Designing a minibinder against 5-formyltetrahydrofolate cyclo-ligase

This site on 5-formyltetrahydrofolate cyclo-ligase poses a problem of mixed chemistry. Charged side chains, oily ones and exposed loop backbone lie close together, and a binder that displaces water from them has to offer suitable partners in return. All structures and outcomes here are computed, with predicted complexes judged at their interface, and none is measured.

The target sequence: MLKLEIRKQALKDRLAFSESEYESLNQGLLNQFVKWDFKDVKTIHLFLPIVEKKEPNTFLLIKWLAEKHPKIKIIVPKADFETALMTHHEYLGVDDLQKNLFNILEPQKGALHNGEVDLVLIPLLAFDKQGYRVGYGKGFYDRFLQNTNAQKIGLSLSPAIEKIDDVNEHDIRLNVCITPTETIKF

The starting binder, which the prediction cannot place with confidence: QNYPKGDFDPEVWVKDLTEPIKNITALLNEEGLSDKQRKEYESTRIRLQRALKEMIPLYIEQLKNQ

Predicted complex (target, then binder):
């Protein structure tokens, strides 16, 4: 299947989850995420969920990290729609978040982070068995990931598809994808 | 140089920029905005319109290749 077809089908399937299915899948993601070895992890980048699109609820992961690994620095993205680039900012809690014009939560006062990042959790609609993903089609993460040595971790509520047929040289491959039932390395 | 970069789709960009531009334009036509709010909305609309102007040729090219 081509990316366009995959994007349409994955959005349809995701929006069809009942609220109880969505909650169960997010708990499964958390159960897999907590198995990660955080021993040398200092900084984690997480997306903030687009709830209307039933993205993985990364607030569950943030809450768990704050309780079990309070020394890990959490950073979150702020998108620039003129340049298609992201800046990365300290997460200061829900009270520092505000929705932008695209209904995406972004930090207001969190300080810009210019240092290294150990893990990046990447939003996606689908991923394949080769470690490539289909996102929403804006290219923000492919541009961000070109310049980082972080572990690239996809979060998916659904299993891998067989293959994305129109992968090109600009697509950035995931290192790992976490689903509700397994953690897949590429 | 203007080719897709990974998970990039001009059609998505054109659709996603059009709606906020329409909404801001409607807000700017209403009464009751403070001078600060009006200035912020006008600036935001200009930036979104600039981004849309860049995406339209890429979208047109995409349609020609279908």
């Amino acid at each position: 299947m081509l990316k366009l077809e995959i994007r349409k089908q994955a959005l349809k399937d995701r929006l069809a989850f009942s609220e109880s299915e969505y909650e169960s899948l997010n708990q499964g993601l958390l159960n897999q995420f907590v198995k990660w070895d955080f021993k040398d992890v200092k900084t984690i980048h997480l997306f903030l969920p687009i709830v209307e699109k039933k993205e993985p609820n990364t607030f569950l992961l943030i809450k768990w990290l704050a309780e079990k690994h309070p020394k890990i620095k959490i950073i979150v993205p702020k998108a620039d729609f003129e340049t298609a680039l992201m800046t990365h900012h300290e997460y200061l809690g829900v009270d520092d978040l505000q929705k932008n014009l695209f209904n995406i939560l972004e930090p207001q006062k969190g300080a810009l982070h210019n240092g290294e990042v150990d893990l990046v959790l990447i939003p996606l609609l689908a991923f394949d068995k080769q470690g490539y993903r289909v996102g929403y089609g804006k290219g923000f993460y492919d541009r961000f990931l070109q310049n980082t040595n972080a572990q690239k971790i996809g979060l998916s509520l659904s299993p891998a598809i067989e293959k994305i047929d129109d992968v090109n040289e600009h697509d950035i491959r995931l290192n790992v994808c976490i689903t509700p039932t397994e953690t897949i390395k590429f | 140089q203007n080719y897709p970069k990974g998970d990039f789709d001009p059609e998505v960009w054109v659709k996603d920029l059009t709606e906020p531009i329409k909404n801001i334009t409607a807000l700017l036509n209403e009464e009751g905005l403070s001078d600060k709010q009006r200035k912020e909305y006008e600036s935001t609309r200009i930036r979104l319109q600039r981004a849309l102007k860049e995406m339209i040729p890429l979208y047109i090219e995409q349609l020609k290749n279908q």

Every swap is made in the binder. Each mutant is built on the best design so far, initially the starting binder, and compared with it.

1. Q: What does M55V do? A: Predicted binding is essentially unchanged. Trading a flexible methionine for a shorter, branched valine in the binder's second helix leaves the pose uncertain, so there are no reliable contacts to compare. Met55 stays.

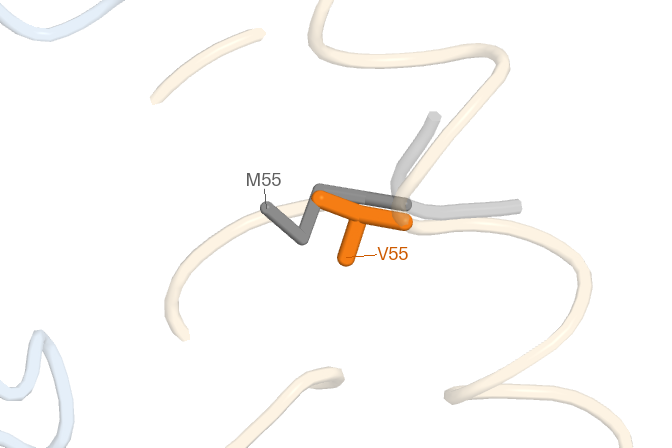
M55V has no target residue near enough to draw; close-ups show the old side chain in gray, the new one in orange and any target residues in blue. Throughout, dashed lines are the polar contacts of just the one model drawn; some don't hold up in repeat predictions, and the text doesn't count them.

2. Q: How does N2D+P20A+E42L fare? A: Predicted binding is improved, and all three swaps carry forward. The binder now has a credible pose, with Ala20 in its first helix resting against the target's Phe102. Loop residue Asp2 and second-helix Leu42 make no lasting contact. Replacing proline restores a backbone NH and may regularize the helix, but this mutant cannot assign credit to one swap.

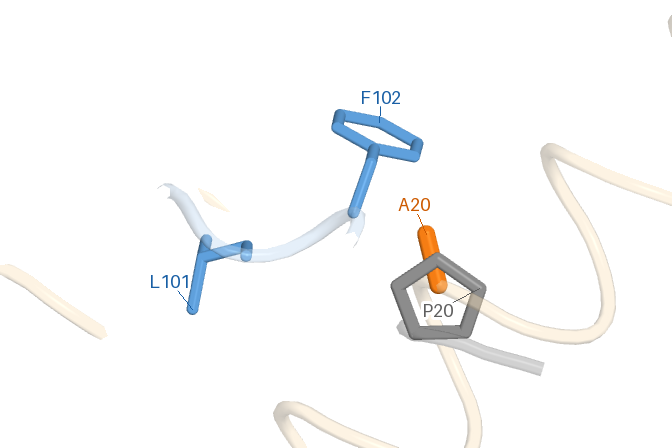
P20A with the target's Leu101 and Phe102.

3. Q: What follows from Q1K+D7L? A: Predicted binding is sharply reduced, and the pose becomes uncertain. Binder Gln1 has no steady partner to lose, but Asp7, in the opening loop, forms a salt bridge with the target's Arg7 and hydrogen bonds to its backbone from Gly135 to Gly137. Leucine's side chain can do neither, making D7L the likelier cause. Both swaps are dropped.

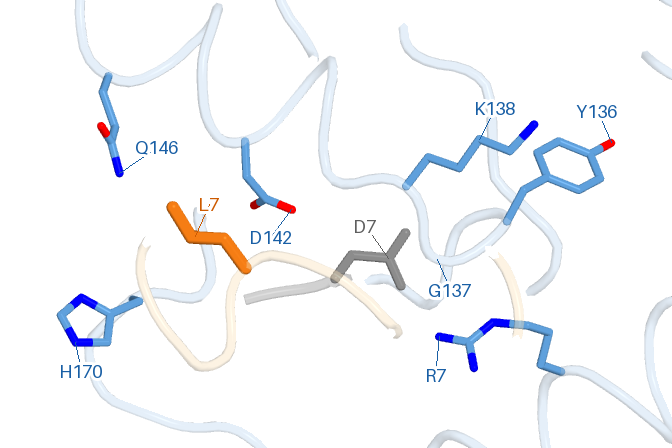
D7L, laid onto the earlier pose, with target residues including Arg7, Tyr136, Gly137 and Lys138.

4. Q: What about D7F+R47M? A: Again predicted binding is greatly reduced, with no dependable pose. Phenylalanine cannot take over the polar bonds of binder Asp7, and methionine in the second helix cannot reproduce the salt bridge from Arg47 to the target's Glu82. Either loss could contribute, and neither swap is kept.

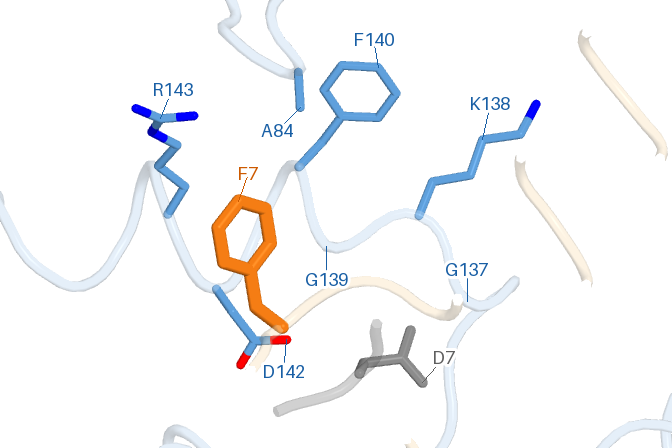
D7F, laid onto the earlier pose, with target residues including Gly137, Lys138, Phe140 and Asp142.

5. Q: How does the first helix respond to E19G? A: Predicted binding is improved, and Gly19 is kept. Neither side of this swap has a steady target contact. Elsewhere, binder Asn23 gains a hydrogen bond to the backbone of target Leu101, and binder Asp7 no longer sits close to the like-charged target Asp142. Glycine usually destabilizes helices, but here it may let the binder settle differently.

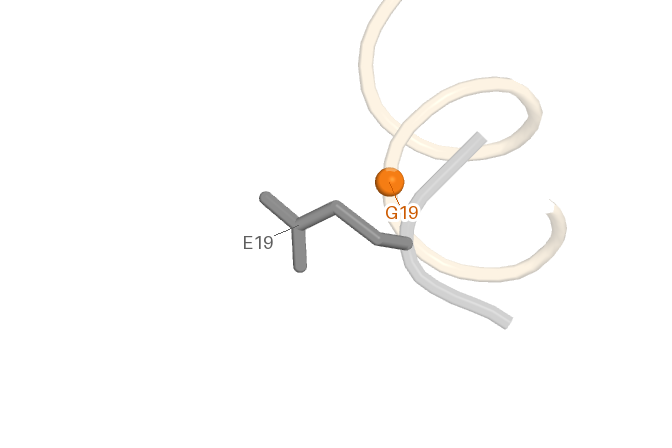
E19G, with no target residue close enough to be drawn.

6. Q: What does L48Y do in the second helix? A: It reduces predicted binding, so Leu48 stays. Tyrosine retains leucine's contact with target Phe102 and also reaches Glu82, while the backbone of binder Lys5 gains a hydrogen bond to target Asn168. However, binder Trp13 loses its packing on target Phe140, and binder Ala20 leaves target Leu101. In this setting, the larger ring seems to disturb the first helix.

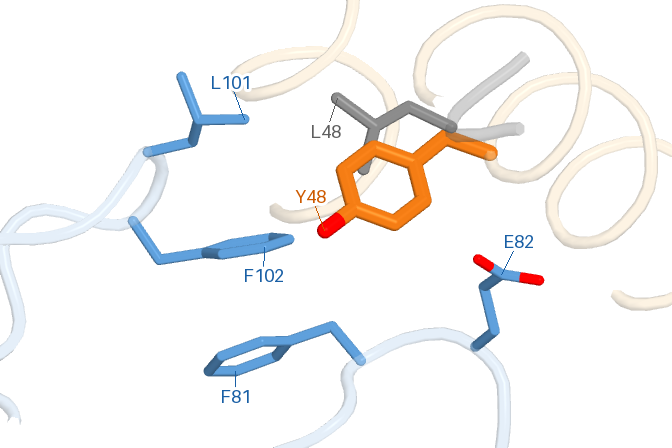
L48Y with the target's Phe81, Glu82, Leu101 and Phe102.

7. Q: And Y3F, in the opening loop? A: Predicted binding is about the same. Binder Tyr3 has no steady contact, whereas Phe3 hydrogen bonds through its backbone to target Arg143. That bond brings no evident benefit, and the hydroxyl appears dispensable. The swap is not adopted.

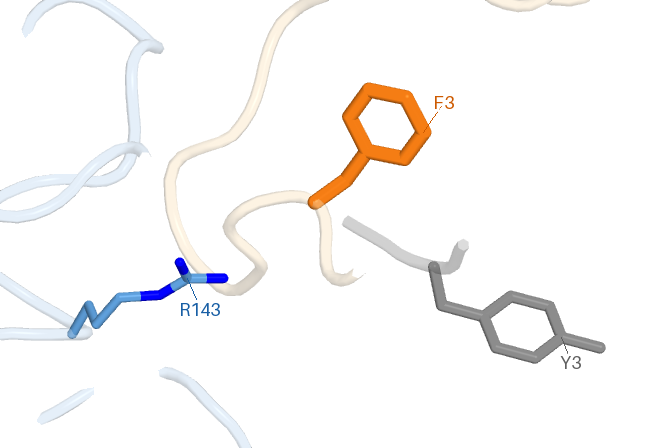
Y3F beside the target's Arg143, with the old binder laid onto the new pose.

8. Q: What comes of E11R+R47H? A: A large reduction in predicted binding rules the pair out. In the first helix, binder Glu11 only grazes target Lys8, and its replacement packs on target Leu4. Binder His47 still touches target Glu82 but loses the salt bridge, and binder Ala20 slips off target Leu101. Arginine near the target's positive lysine may also be unwelcome, but the causes cannot be separated.

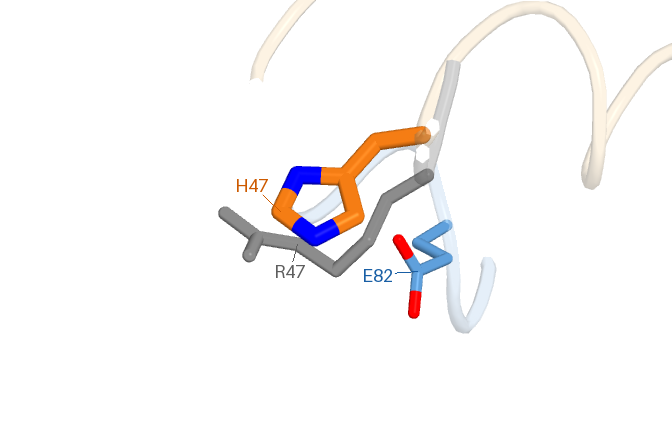
R47H with the target's Glu82.

9. Q: What if D2N restores the original loop residue? A: Predicted binding hardly moves. Neither residue holds a target contact, which suggests that the gain in mutant 2 owes more to P20A, E42L or both. The best design so far retains Asp2.

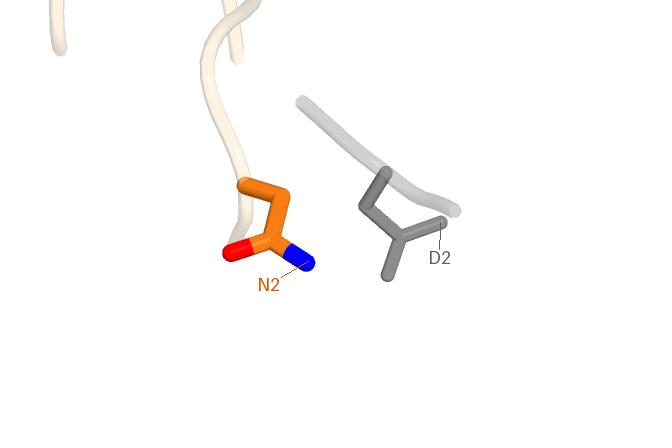
D2N, with the old binder laid onto the new pose and no target residue in range.

10. Q: What is the effect of V12A+R47E? A: Predicted binding is roughly unchanged, and neither swap is taken up. In the first helix, Val12 packs on target Lys138, whereas alanine just brushes target Tyr136. Binder Glu47 puts like charge beside target Glu82, and binder Trp13 loses a hydrogen bond to the Lys138 backbone. In possible compensation, binder Glu11 forms a salt bridge with target Lys8, and binder Gln66 meets target Leu4. The Arg47 salt bridge thus appears expendable, at least here.

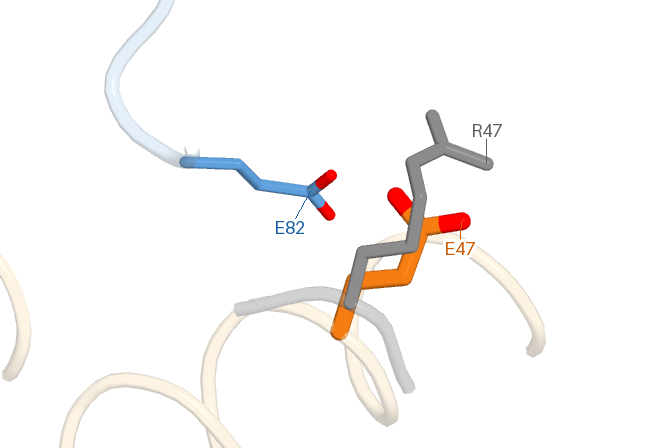
R47E with the target's Glu82.

11. Q: How does E11S+D16N turn out? A: Predicted binding is severely reduced, and the binder can no longer be placed reliably. Binder Glu11 has little contact to give up, but Asp16, also in the first helix, packs on target Phe102 and Lys138 and forms a salt bridge with the latter. Asparagine offers similar size without the charge, so that bridge is the main suspect, though D16N is not tested alone. Both swaps are discarded.

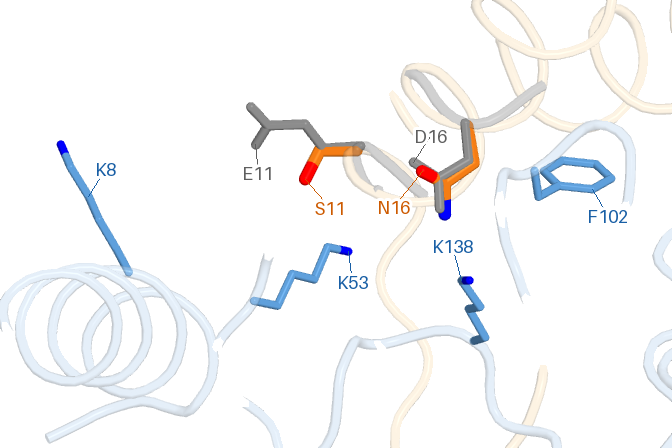
D16N+E11S with the target's Lys8, Lys53, Phe102 and Lys138.

12. Q: What does N23S do in the first helix? A: Predicted binding is reduced. Binder Asn23 hydrogen bonds to the backbone of target Leu101, while serine finds no steady partner, probably because it is too short. Asn23 remains.

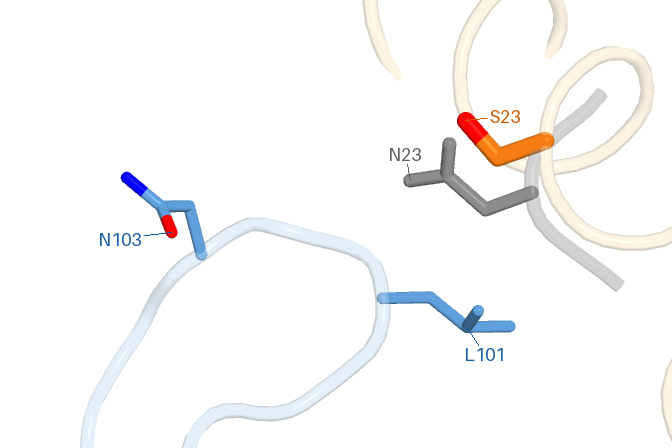
N23S with the target's Leu101 and Asn103.

13. Q: Where does D7A+V12I+A20K lead? A: To heavily reduced predicted binding and an uncertain pose. Alanine removes binder Asp7's carboxylate, isoleucine adds bulk against target Lys138, and lysine brings a long, charged side chain to target Leu101 and Phe102. Blame cannot be divided, although every mutant lacking Asp7 so far has lost its pose. None of these swaps is retained.

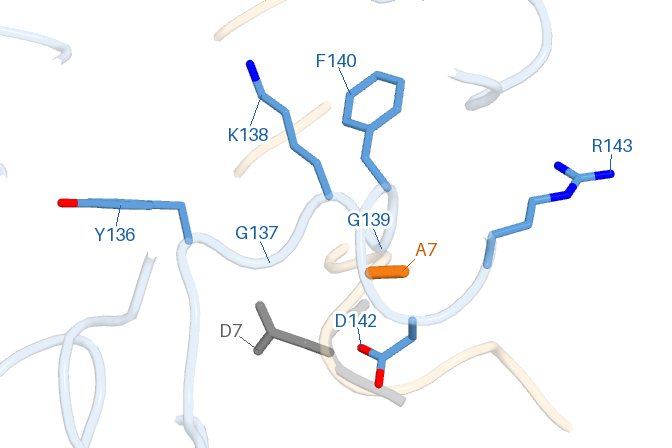
D7A, laid onto the earlier pose, with the target's Tyr136 through Phe140, Asp142 and Arg143.

14. Q: What happens with G19E+T44I? A: Predicted binding is reduced, and the pair is set aside. Binder Glu19 again has no steady contact, and second-helix Ile44, like threonine, only skims target Leu101. Binder Ala20 loses its packing on that leucine. The result fits the preference for Gly19 in mutant 5, though T44I may contribute.

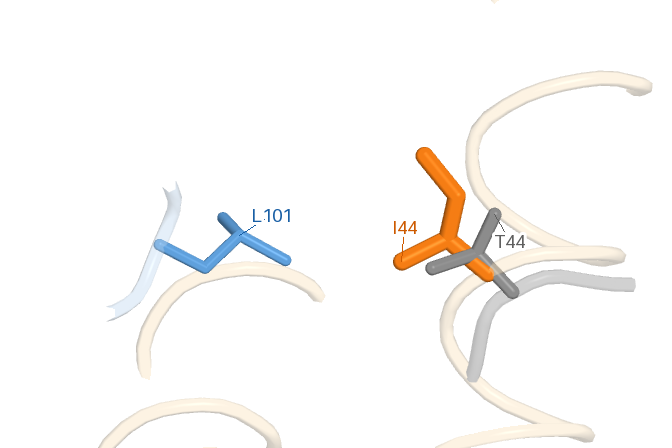
T44I with the target's Leu101.

15. Q: What does L17F+L48Y give? A: Improved predicted binding, so both swaps join the best design so far. In the first helix, Phe17 extends leucine's contact with target Phe102 to include Phe81. Binder Tyr48 now spans target Glu82, Leu101 and Phe102, although binder Asp16 loses its packing on target Lys138. Since L48Y alone reduces predicted binding, L17F makes the difference, either by itself or by helping the tyrosine fit this largely nonpolar patch.

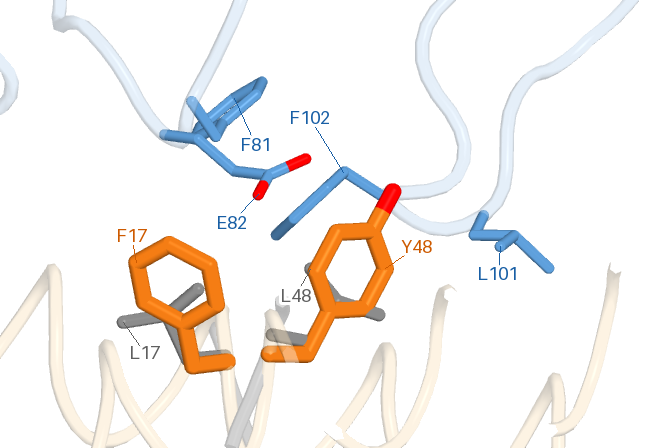
L17F+L48Y with the target's Phe81, Glu82, Leu101 and Phe102.

16. Q: What about another aromatic swap, I24F? A: Predicted binding is drastically reduced, and no trustworthy pose remains. Binder Ile24, in the first helix, packs on target Leu101, and a rigid ring is probably too bulky for that space. Ile24 stays.

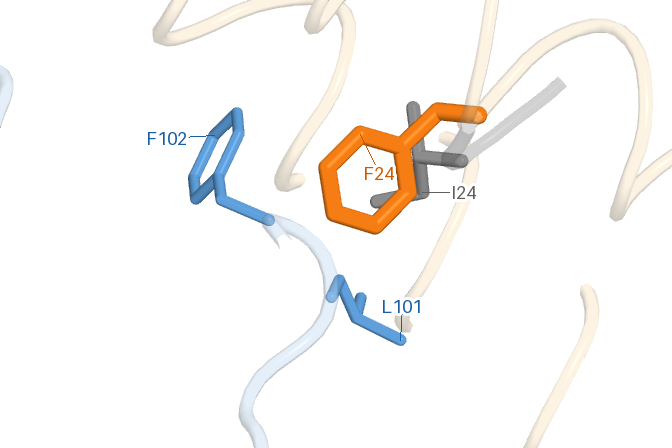
I24F with the target's Leu101 and Phe102.

17. Q: How does V12S fare? A: Predicted binding is improved, and Ser12 carries forward. Valine merely packs on target Tyr136 and Lys138, whereas serine hydrogen bonds to the Tyr136 backbone and to Lys138. Binder Pro4 and Asp16 gain packing on target Arg143 and Lys138, respectively. Binder Asp7 gives up hydrogen bonds to target Tyr136 and Asp142, and binder Trp13 its bond to the Lys138 backbone. A small hydroxyl-bearing side chain seems to suit this polar loop well enough to offset the losses.

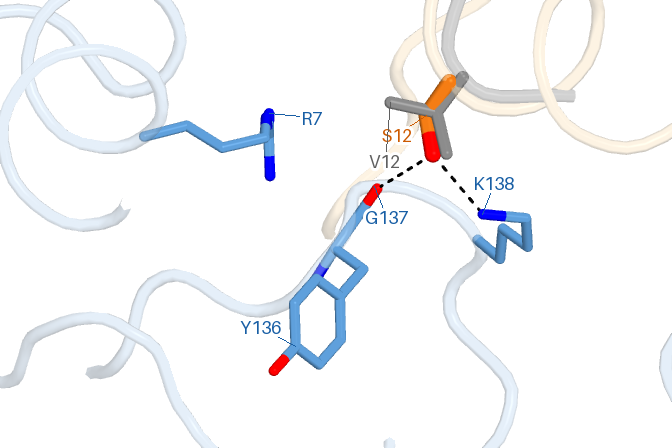
V12S with the target's Arg7, Tyr136, Gly137 and Lys138.

18. Q: What results from P4K+I24V? A: Predicted binding is improved, and both swaps are kept. Binder Val24 still packs on target Leu101 with less bulk. In the opening loop, Lys4 abandons proline's contacts with target Ala84, Lys138, Gly139 and Arg143. Binder Gln1 and Gly6 lose hydrogen bonds, and binder Asp7 stops packing on target Gly135. These contacts do not explain the gain, and neither swap is isolated.

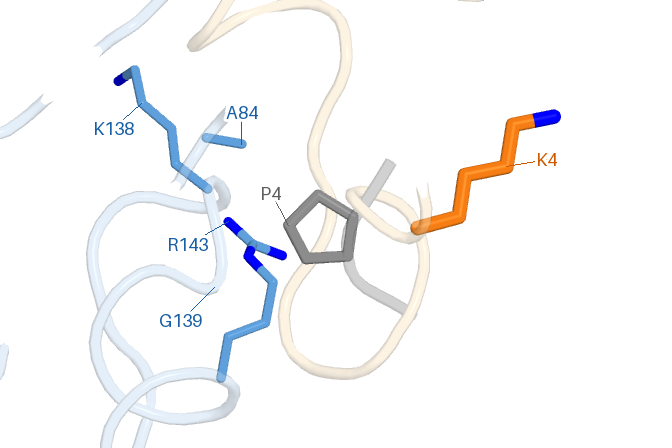
P4K with the target's Ala84, Lys138, Gly139 and Arg143.

Mutant 18 is the best overall, with a confidently modelled interface and predicted binding far better than the start. It carries N2D+P4K+V12S+L17F+E19G+P20A+I24V+E42L+L48Y.

Its sequence: QDYKKGDFDPESWVKDFTGAIKNVTALLNEEGLSDKQRKEYLSTRIRYQRALKEMIPLYIEQLKNQ

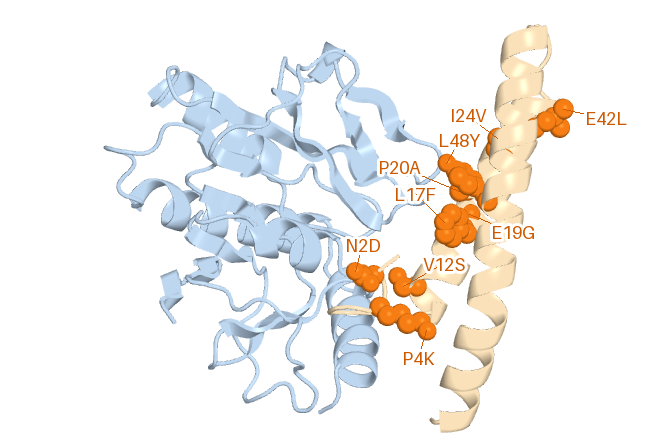
The final complex, with the target pale blue, the binder pale orange and side chains that differ from the start as orange spheres.

What does this target want? Around its glycine-rich loop, the predictions favor acids and small polar groups. Binder Asp7 and Asp9 pair with target Arg7, binder Asp16 pairs with target Lys138, and Asp7 and Ser12 hydrogen bond to the loop's backbone. Binder Trp13, never varied, lies against target Phe81, Ala84, Lys138 and Phe140.

Across the target's Phe81, Leu101 and Phe102, the predictions favor binder Phe17 accompanied by Tyr48, with compact Ala20 and Val24. They also favor Asn23 to reach the target's backbone, and glycine over glutamate at binder position 19. Binder Arg47 complements target Glu82 but appears negotiable. They argue against an aromatic ring at binder position 24, serine at 23 and Tyr48 without Phe17, and, on the evidence of combined swaps, against removing the charge of Asp7 or Asp16.